Reading an antibody interface with a DUF779 protein, mutant by mutant

The starting design is an antibody Fv that sits with both chains against a DUF779 domain-containing protein from Betaproteobacteria. All structures and binding outcomes here are computational estimates, and none has been measured.

Target: MAIQRVVASDAALNLINDLKLRHGELIFHQSGGCCDGSAPMCFAAGEFMLGDADILLGEIGNVPFYMSKSQYEYWKHTQLIIDAIPGNGGMFSLERPSGLRFITRSRLFTDEELSDL

Starting design: VH: DVQLQESGPSLVKPSQTLSLTCSVTGDSVTRRLWSWIRKFPGNRLEYMGYVDLEGNPTYNPSLKSRISITRDTSKNQYYLDLNSVTTEDTATYYCANAHGEYWGQGTLVTVSA VL: DIVLTQSPATLSVTPGNSVSLSCRASQSVVDLLHWYQQKSHESPRLLIKFATTLLSGIPSRFSGSGSGTDFTLSINSVETEDFGMYFCQQNFGDHVTFGGGTKLEIK

This is the structural model for those sequences.
Amino acid sequence: MAIQRVVASDAALNLINDLKLRHGELIFHQSGGCCDGSAPMCFAAGEFMLGDADILLGEIGNVPFYMSKSQYEYWKHTQLIIDAIPGNGGMFSLERPSGLRFITRSRLFTDEELSDL
Amino acid sequence: DVQLQESGPSLVKPSQTLSLTCSVTGDSVTRRLWSWIRKFPGNRLEYMGYVDLEGNPTYNPSLKSRISITRDTSKNQYYLDLNSVTTEDTATYYCANAHGEYWGQGTLVTVSA
Amino acid sequence: DIVLTQSPATLSVTPGNSVSLSCRASQSVVDLLHWYQQKSHESPRLLIKFATTLLSGIPSRFSGSGSGTDFTLSINSVETEDFGMYFCQQNFGDHVTFGGGTKLEIK
Repeated sequence: MAIQRVVASDAALNLINDLKLRHGELIFHQSGGCCDGSAPMCFAAGEFMLGDADILLGEIGNVPFYMSKSQYEYWKHTQLIIDAIPGNGGMFSLERPSGLRFITRSRLFTDEELSDL
Repeated sequence: DVQLQESGPSLVKPSQTLSLTCSVTGDSVTRRLWSWIRKFPGNRLEYMGYVDLEGNPTYNPSLKSRISITRDTSKNQYYLDLNSVTTEDTATYYCANAHGEYWGQGTLVTVSA
Repeated sequence: DIVLTQSPATLSVTPGNSVSLSCRASQSVVDLLHWYQQKSHESPRLLIKFATTLLSGIPSRFSGSGSGTDFTLSINSVETEDFGMYFCQQNFGDHVTFGGGTKLEIK
């Protein structure tokens, strides 16, 4: 089974499905940061300007998940696990009216997982 | 090529309502989050508020009692109303998408007796 | 309110030299900190989003660093078109604020 660099919890997948029904095609952008509690941002496709330095890390719930090259260098040994918890989403992120927010959790890849990437 | 253009009066008397229009071309007003920002004399910027994809506004708390941001999807425009203005509301007013990627050219509004 | 304090207020530099502009937040904004340039008679221009991510079309001599409360905009080898005002902006929590700005001027 291919190892994914980004995955989502069931709670995050449920929120993604709700947002797709309301807004159509979505994208995620990891906001940066270095620590737990970093906020992945959820935007409607075409609403947010992607730059030359943004890369596609993978997909969650069939939604593309982007990150900057500089953030990738920080996170590249880590699997990102996108969760949804009670709270306010980041300003301008689509989940904000829902009373839920996306949050990035992480774990280090094992040496075997890294070799399979 | 999203383009924004502010329009409205350049002079408003104290205690009146300042009303500005932002005309959006190159995209639908329903597809982005739209904001108003103003720049005071002395180069201080203030974020006034924005409307989300569903038209729900969020306002700067310091303005909350006086401000209204609305949109008209049929005209592809969104609006600023600022009530009970004083000379301290003299500023250049900008419309922009909430992410700050596209800006209008700005319009100077002077509040003077 | 989250207060963003920019320093210095004015920075004089000879073209070709490198500079760093500081933005300090009164409480953590994680990385929801953005940098704008505004030249005379122009609208603000977004340079860097989320503390470190350079927007498309912005010269690579611009870079951003920091997280939490301390942020830096760096310009490697300043060019004459870089002179103007620089503002930081945060969108953490419920209220967007700007810093007071740094004026970058020719020495």

Numbering runs sequentially along each chain, without an antibody scheme. VH L33, Y50, A98 and H99 gather around target F92, along with VL N91. Target residues G46 to M49 meet VH R32, the VH CDR3 loop, and VL K49 and F50. Salt bridges join VH E54 to target R22 and VL K49 to target D54, while VL D31 hydrogen-bonds to the backbone of target G32. Each mutant is made from, and compared with, the parent sequence, meaning the best design so far.

VH E101F, in CDR3, is predicted to improve binding. The glutamate hydrogen-bonds to the backbone of target M49 and lies against that residue. Phenylalanine gives up the bond but touches both target F48 and M49, so a nonpolar side chain probably suits this greasy patch better than a charge. New contacts also appear elsewhere, including VH Y47 with target F92 and VL F50 with target F43. This mutant becomes the parent sequence.

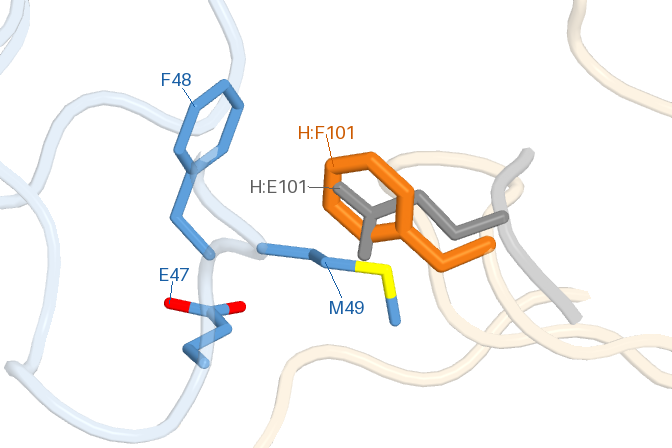
VH E101F beside target E47, F48 and M49, with the old side chain in gray, the new one in orange and target residues in blue. Only one of the repeated predictions is pictured each time, with dashes for its possible hydrogen bonds; some don't hold up in repeat predictions, and the text doesn't count them.

With VH F101V, computed binding is essentially unchanged. Valine keeps the contact with target M49 but does not reach F48, which suggests that nonpolar character matters more here than an aromatic ring. The parent sequence keeps phenylalanine.

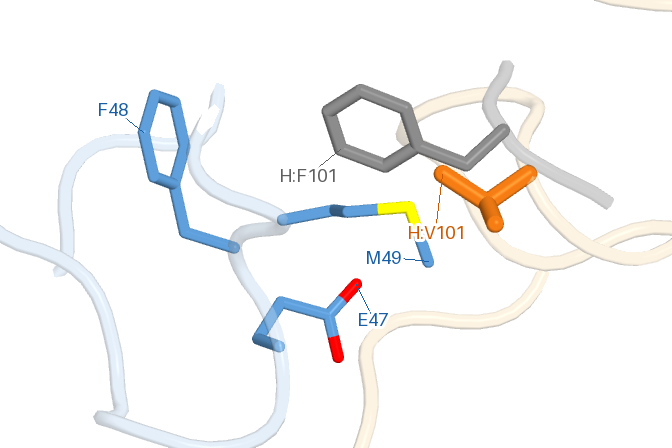
VH F101V with target E47, F48 and M49.

Pairing VH R31L with VL D31Y, each in its chain's CDR1, gives a large predicted loss. In the parent sequence the arginine only grazes target E47, whereas the aspartate fits against target S31 and G32 and makes a backbone hydrogen bond. Tyrosine may be too bulky there, but the mutant has no reliable modelled pose, and the two changes cannot be separated.

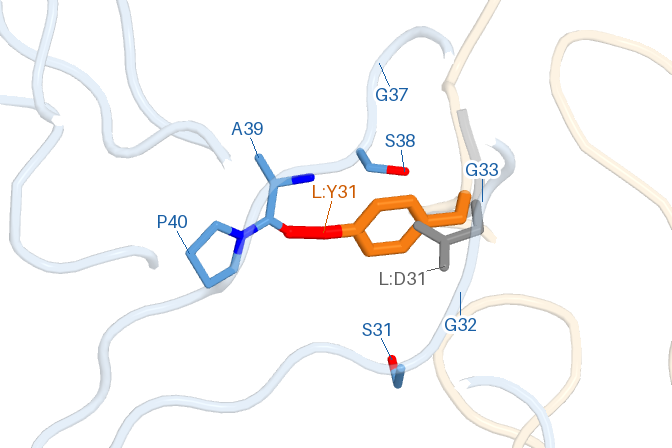
VL D31Y near target S31 to G33 and G37 to P40.

The modelled interaction gets weaker with VH R32N, D52E and F101Y together. VH R32 normally reaches the backbone of target G46 and E47, which the shorter asparagine might fail to do. VH D52, in CDR2, hardly meets target P97, and tyrosine at VH 101 adds a hydroxyl beside a nonpolar patch. The complex cannot be placed with confidence, so the cause stays open.

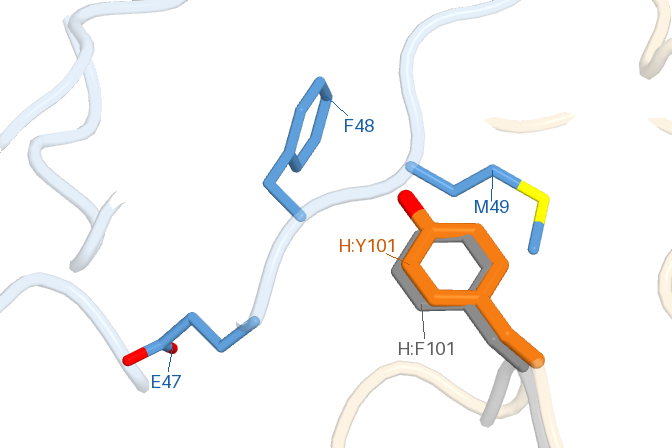
VH F101Y alongside target E47, F48 and M49.

VH H99G plus F101E, both in CDR3, is predicted to impair binding severely. The histidine lies among target F43, E47, F48 and F92, and glycine has no side chain to fill that space. It also makes the loop more flexible, while the glutamate reverses the earlier gain. Both could contribute, though there is no dependable structure to check.

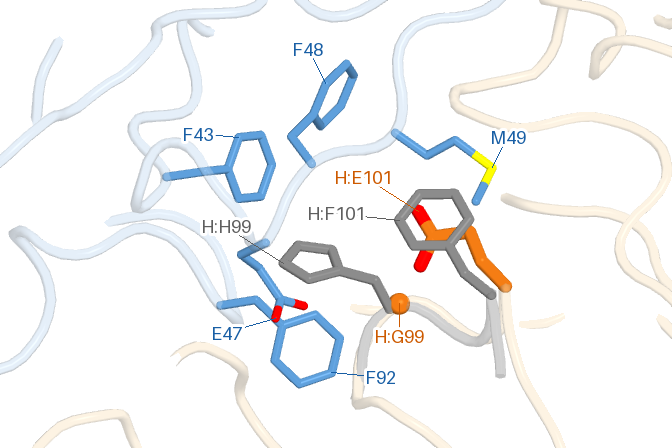
VH H99G and F101E among target F43, E47, F48, M49 and F92.

Computed binding goes down when VL D31E, D94Y and V96I are combined. Glutamate keeps the charge but lengthens the side chain that bonds to target G32. In VL CDR3, D94 skims target M91 and R96, and V96 rests on target F92. Every replacement is larger, so crowding is plausible, but the pose is too uncertain to show it.

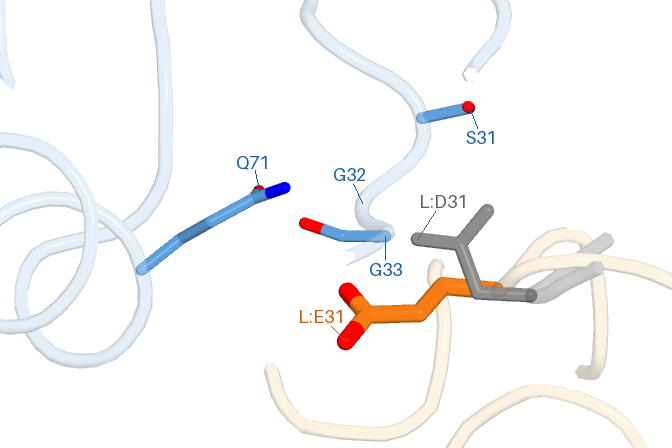
VL D31E with target S31, G32, G33 and Q71.

The mutant carrying VH L33I, Y50G and L53F is predicted to be very harmful. In the parent sequence, VH L33 and Y50 both touch target F92, and VH L53 sits against target H23 and L94. Removing the tyrosine ring and branching the neighboring side chain differently could loosen the enclosure around target F92. That is an inference from the old contacts, since no trustworthy new arrangement emerges.

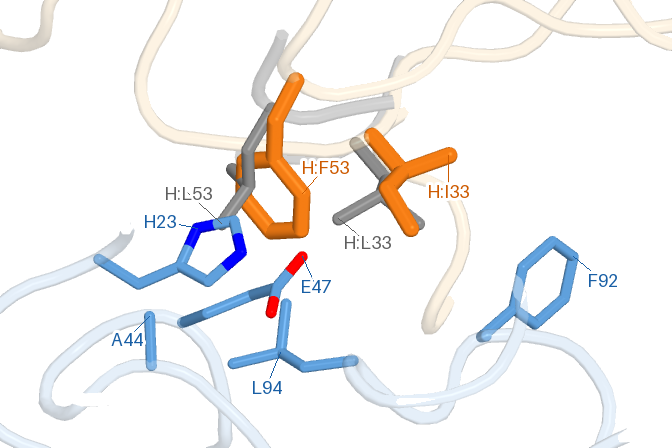
VH L33I and L53F with target H23, A44, E47, F92 and L94.

VH L53M with E54D, in CDR2, is a predicted gain. Methionine stays on target H23 and trades target L94 for A44. Aspartate preserves the salt bridge to target R22 while letting go of H23. Elsewhere, VH R32 gains a salt bridge to target E47, and VH Y47 leaves target F92. A flexible nonpolar residue beside a shorter acid may let the loop settle better, although neither change is tested alone. Both enter the parent sequence.

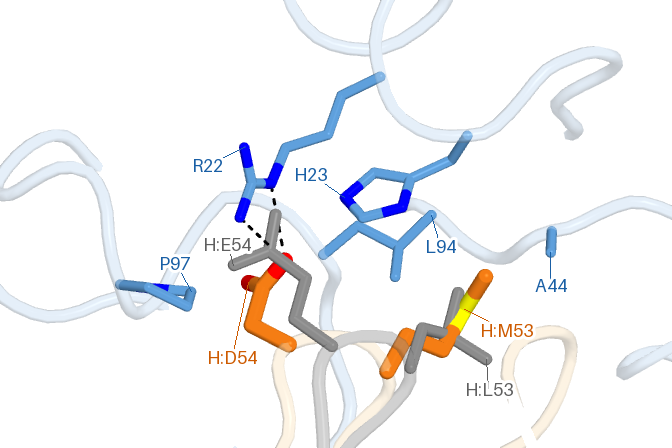
VH L53M and E54D near target R22, H23, A44, L94 and P97.

VH F101D is predicted to impair binding. Aspartate still touches target M49, as phenylalanine does, but the salt bridge from VH R32 to target E47 disappears, as do VL contacts with target G32 and G51. With phenylalanine and valine on a par and both acids behind, this position appears to prefer a nonpolar side chain to a negative charge.

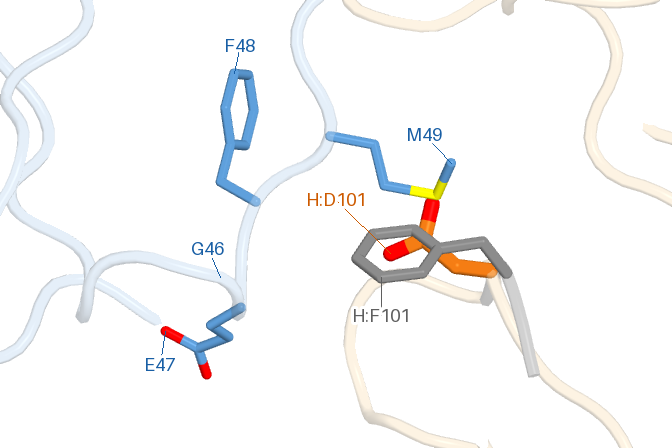
VH F101D beside target G46 to M49.

Changing VL V30L in CDR1 and K49F in the framework makes the modelled interaction weaker. The lysine bonds to the backbone of target M49 and pairs with target D54. Phenylalanine can do neither, and leans on target F48 instead. The leucine keeps target G37 but loses G32, and the VH R32 salt bridge goes too. New hydrogen bonds elsewhere apparently fail to compensate. The missing lysine is a likely contributor, though it is not isolated.

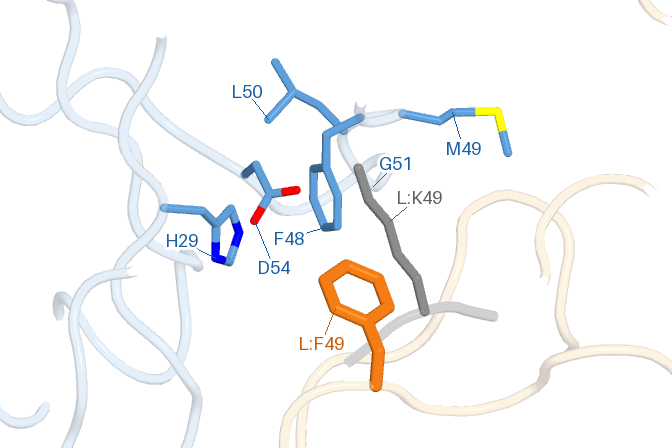
VL K49F with target H29, F48 to G51, and D54.

For VH D52M, computed binding goes down. The aspartate scarcely reaches target P97, while methionine settles against target L94 and P97. However, the salt bridges from VH R32 to target E47 and from VH D54 to target R22 are both lost. Extra packing seems a poor trade when it disturbs nearby charge pairs.

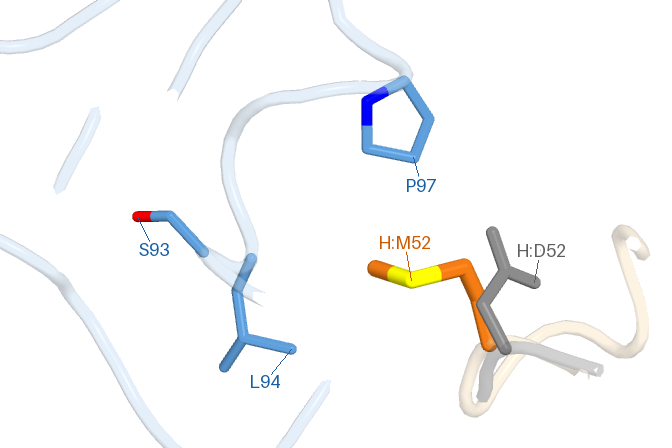
VH D52M near target S93, L94 and P97.

VL L32M, S56V and G93K, one in each CDR, are together predicted to be helpful. Methionine contacts target S31 just as leucine does. The valine only brushes target L50 and G51, and the lysine remains at the fringe of target M91. VL L54 gains packing against target D52, but the contacts do not clearly explain the improvement. All three changes are carried forward.

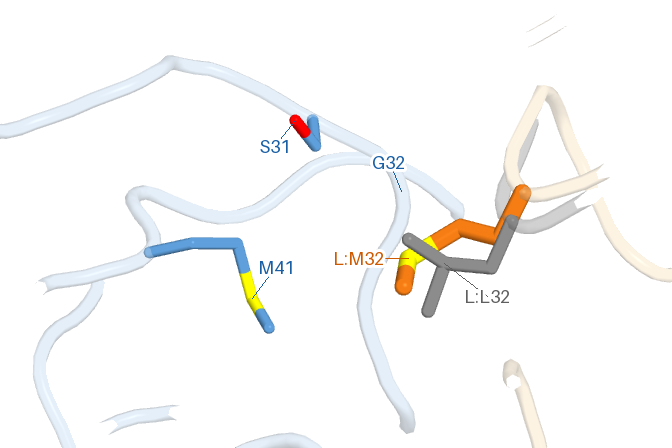
VL L32M with target S31, G32 and M41.

VH A98L combined with VL K93R sends computed binding sharply down. The alanine, in CDR3, sits directly against target F92, whereas the lysine is peripheral and its replacement keeps the charge. Leucine may overfill the space around target F92, but without a credible pose or a single change to compare, that remains a guess.

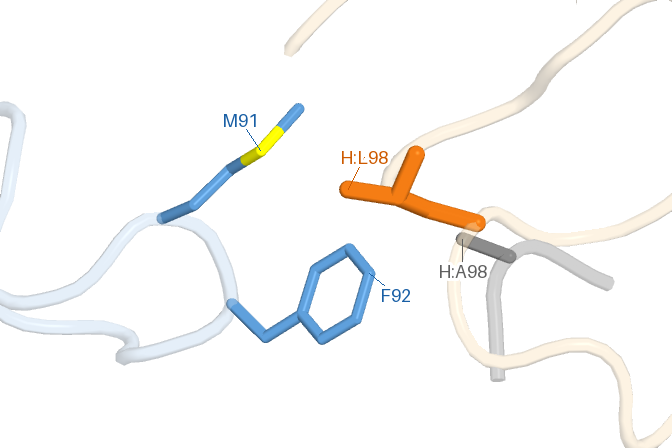
VH A98L beside target M91 and F92.

VL D31N, T53P and L55F produce a large predicted loss. Asparagine retains the hydrogen bond to target G32, and phenylalanine retains the contact with target M49. The threonine's packing against target G51 and A53 mostly vanishes with proline. VL K49 also loses its hydrogen bond and salt bridge, and VL L54 loses its backbone pairing with target D52. Proline restricts backbone shape, so a distorted VL CDR2 is a reasonable reading, though the other changes may share the blame.

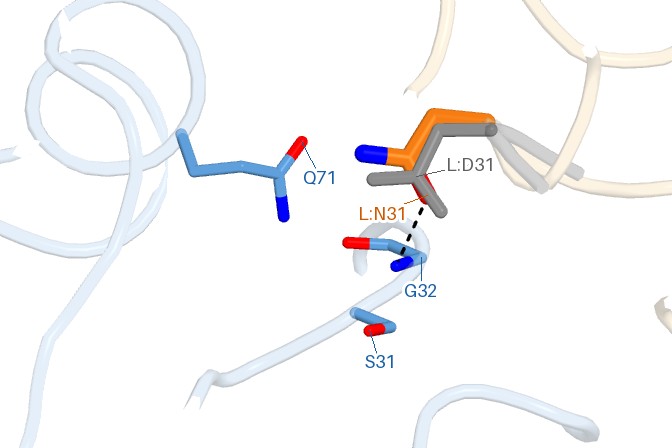
VL D31N near target S31, G32 and Q71.

With VH R32F plus VL L54V and K93T, the modelled interaction gets much weaker. Phenylalanine lies against target A44, G46 and E47 but cannot reproduce the arginine's hydrogen bond or salt bridge. Valine keeps only the backbone pairing with target D52, and threonine stays marginal at target M91. VL V96 also comes off target F92. Other VH residues find new hydrogen bonds to the target backbone, seemingly too little to offset these losses.

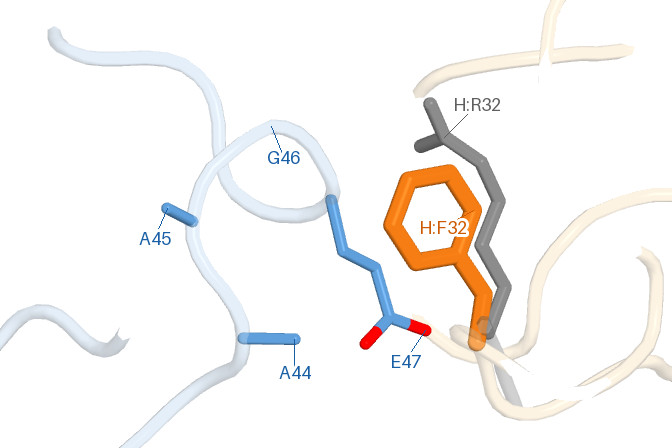
VH R32F with target A44 to E47.

The best design overall carries VH L53M, E54D and E101F with VL L32M, S56V and G93K. It is predicted to bind far better than the start, and its interface is modelled with confidence.

Final design: VH: DVQLQESGPSLVKPSQTLSLTCSVTGDSVTRRLWSWIRKFPGNRLEYMGYVDMDGNPTYNPSLKSRISITRDTSKNQYYLDLNSVTTEDTATYYCANAHGFYWGQGTLVTVSA VL: DIVLTQSPATLSVTPGNSVSLSCRASQSVVDMLHWYQQKSHESPRLLIKFATTLLVGIPSRFSGSGSGTDFTLSINSVETEDFGMYFCQQNFKDHVTFGGGTKLEIK

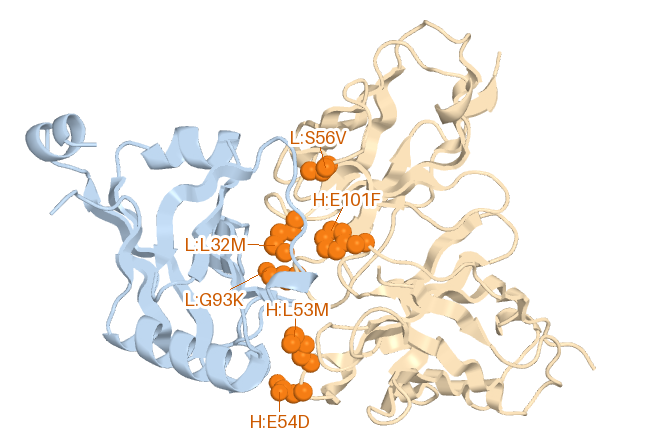
The whole final complex, with the target in pale blue, the binder in pale orange and side chains that differ from the start as orange spheres.

Against this target, the predictions favor a close enclosure of F92 by VH L33, Y50, A98 and H99 and VL N91 and V96, keeping the rings at VH 50 and 99 and a small residue at VH 98. They favor a nonpolar side chain at VH 101, beside target M49, and methionine at VH 53 paired with aspartate at VH 54. Around that packing, they favor matched charges: VH R32 with target E47, VH D54 with target R22, and VL K49 with target D54. The best model also keeps a short hydrogen-bonding residue at VL 31 and the VL CDR2 backbone paired with target D52.

The clearest things to avoid, each seen as a single change, are an acid at VH 101 and methionine at VH 52. Combined mutants also argue against replacing salt-bridging residues with aromatics, hollowing out or crowding the site around target F92, and putting proline at VL 53.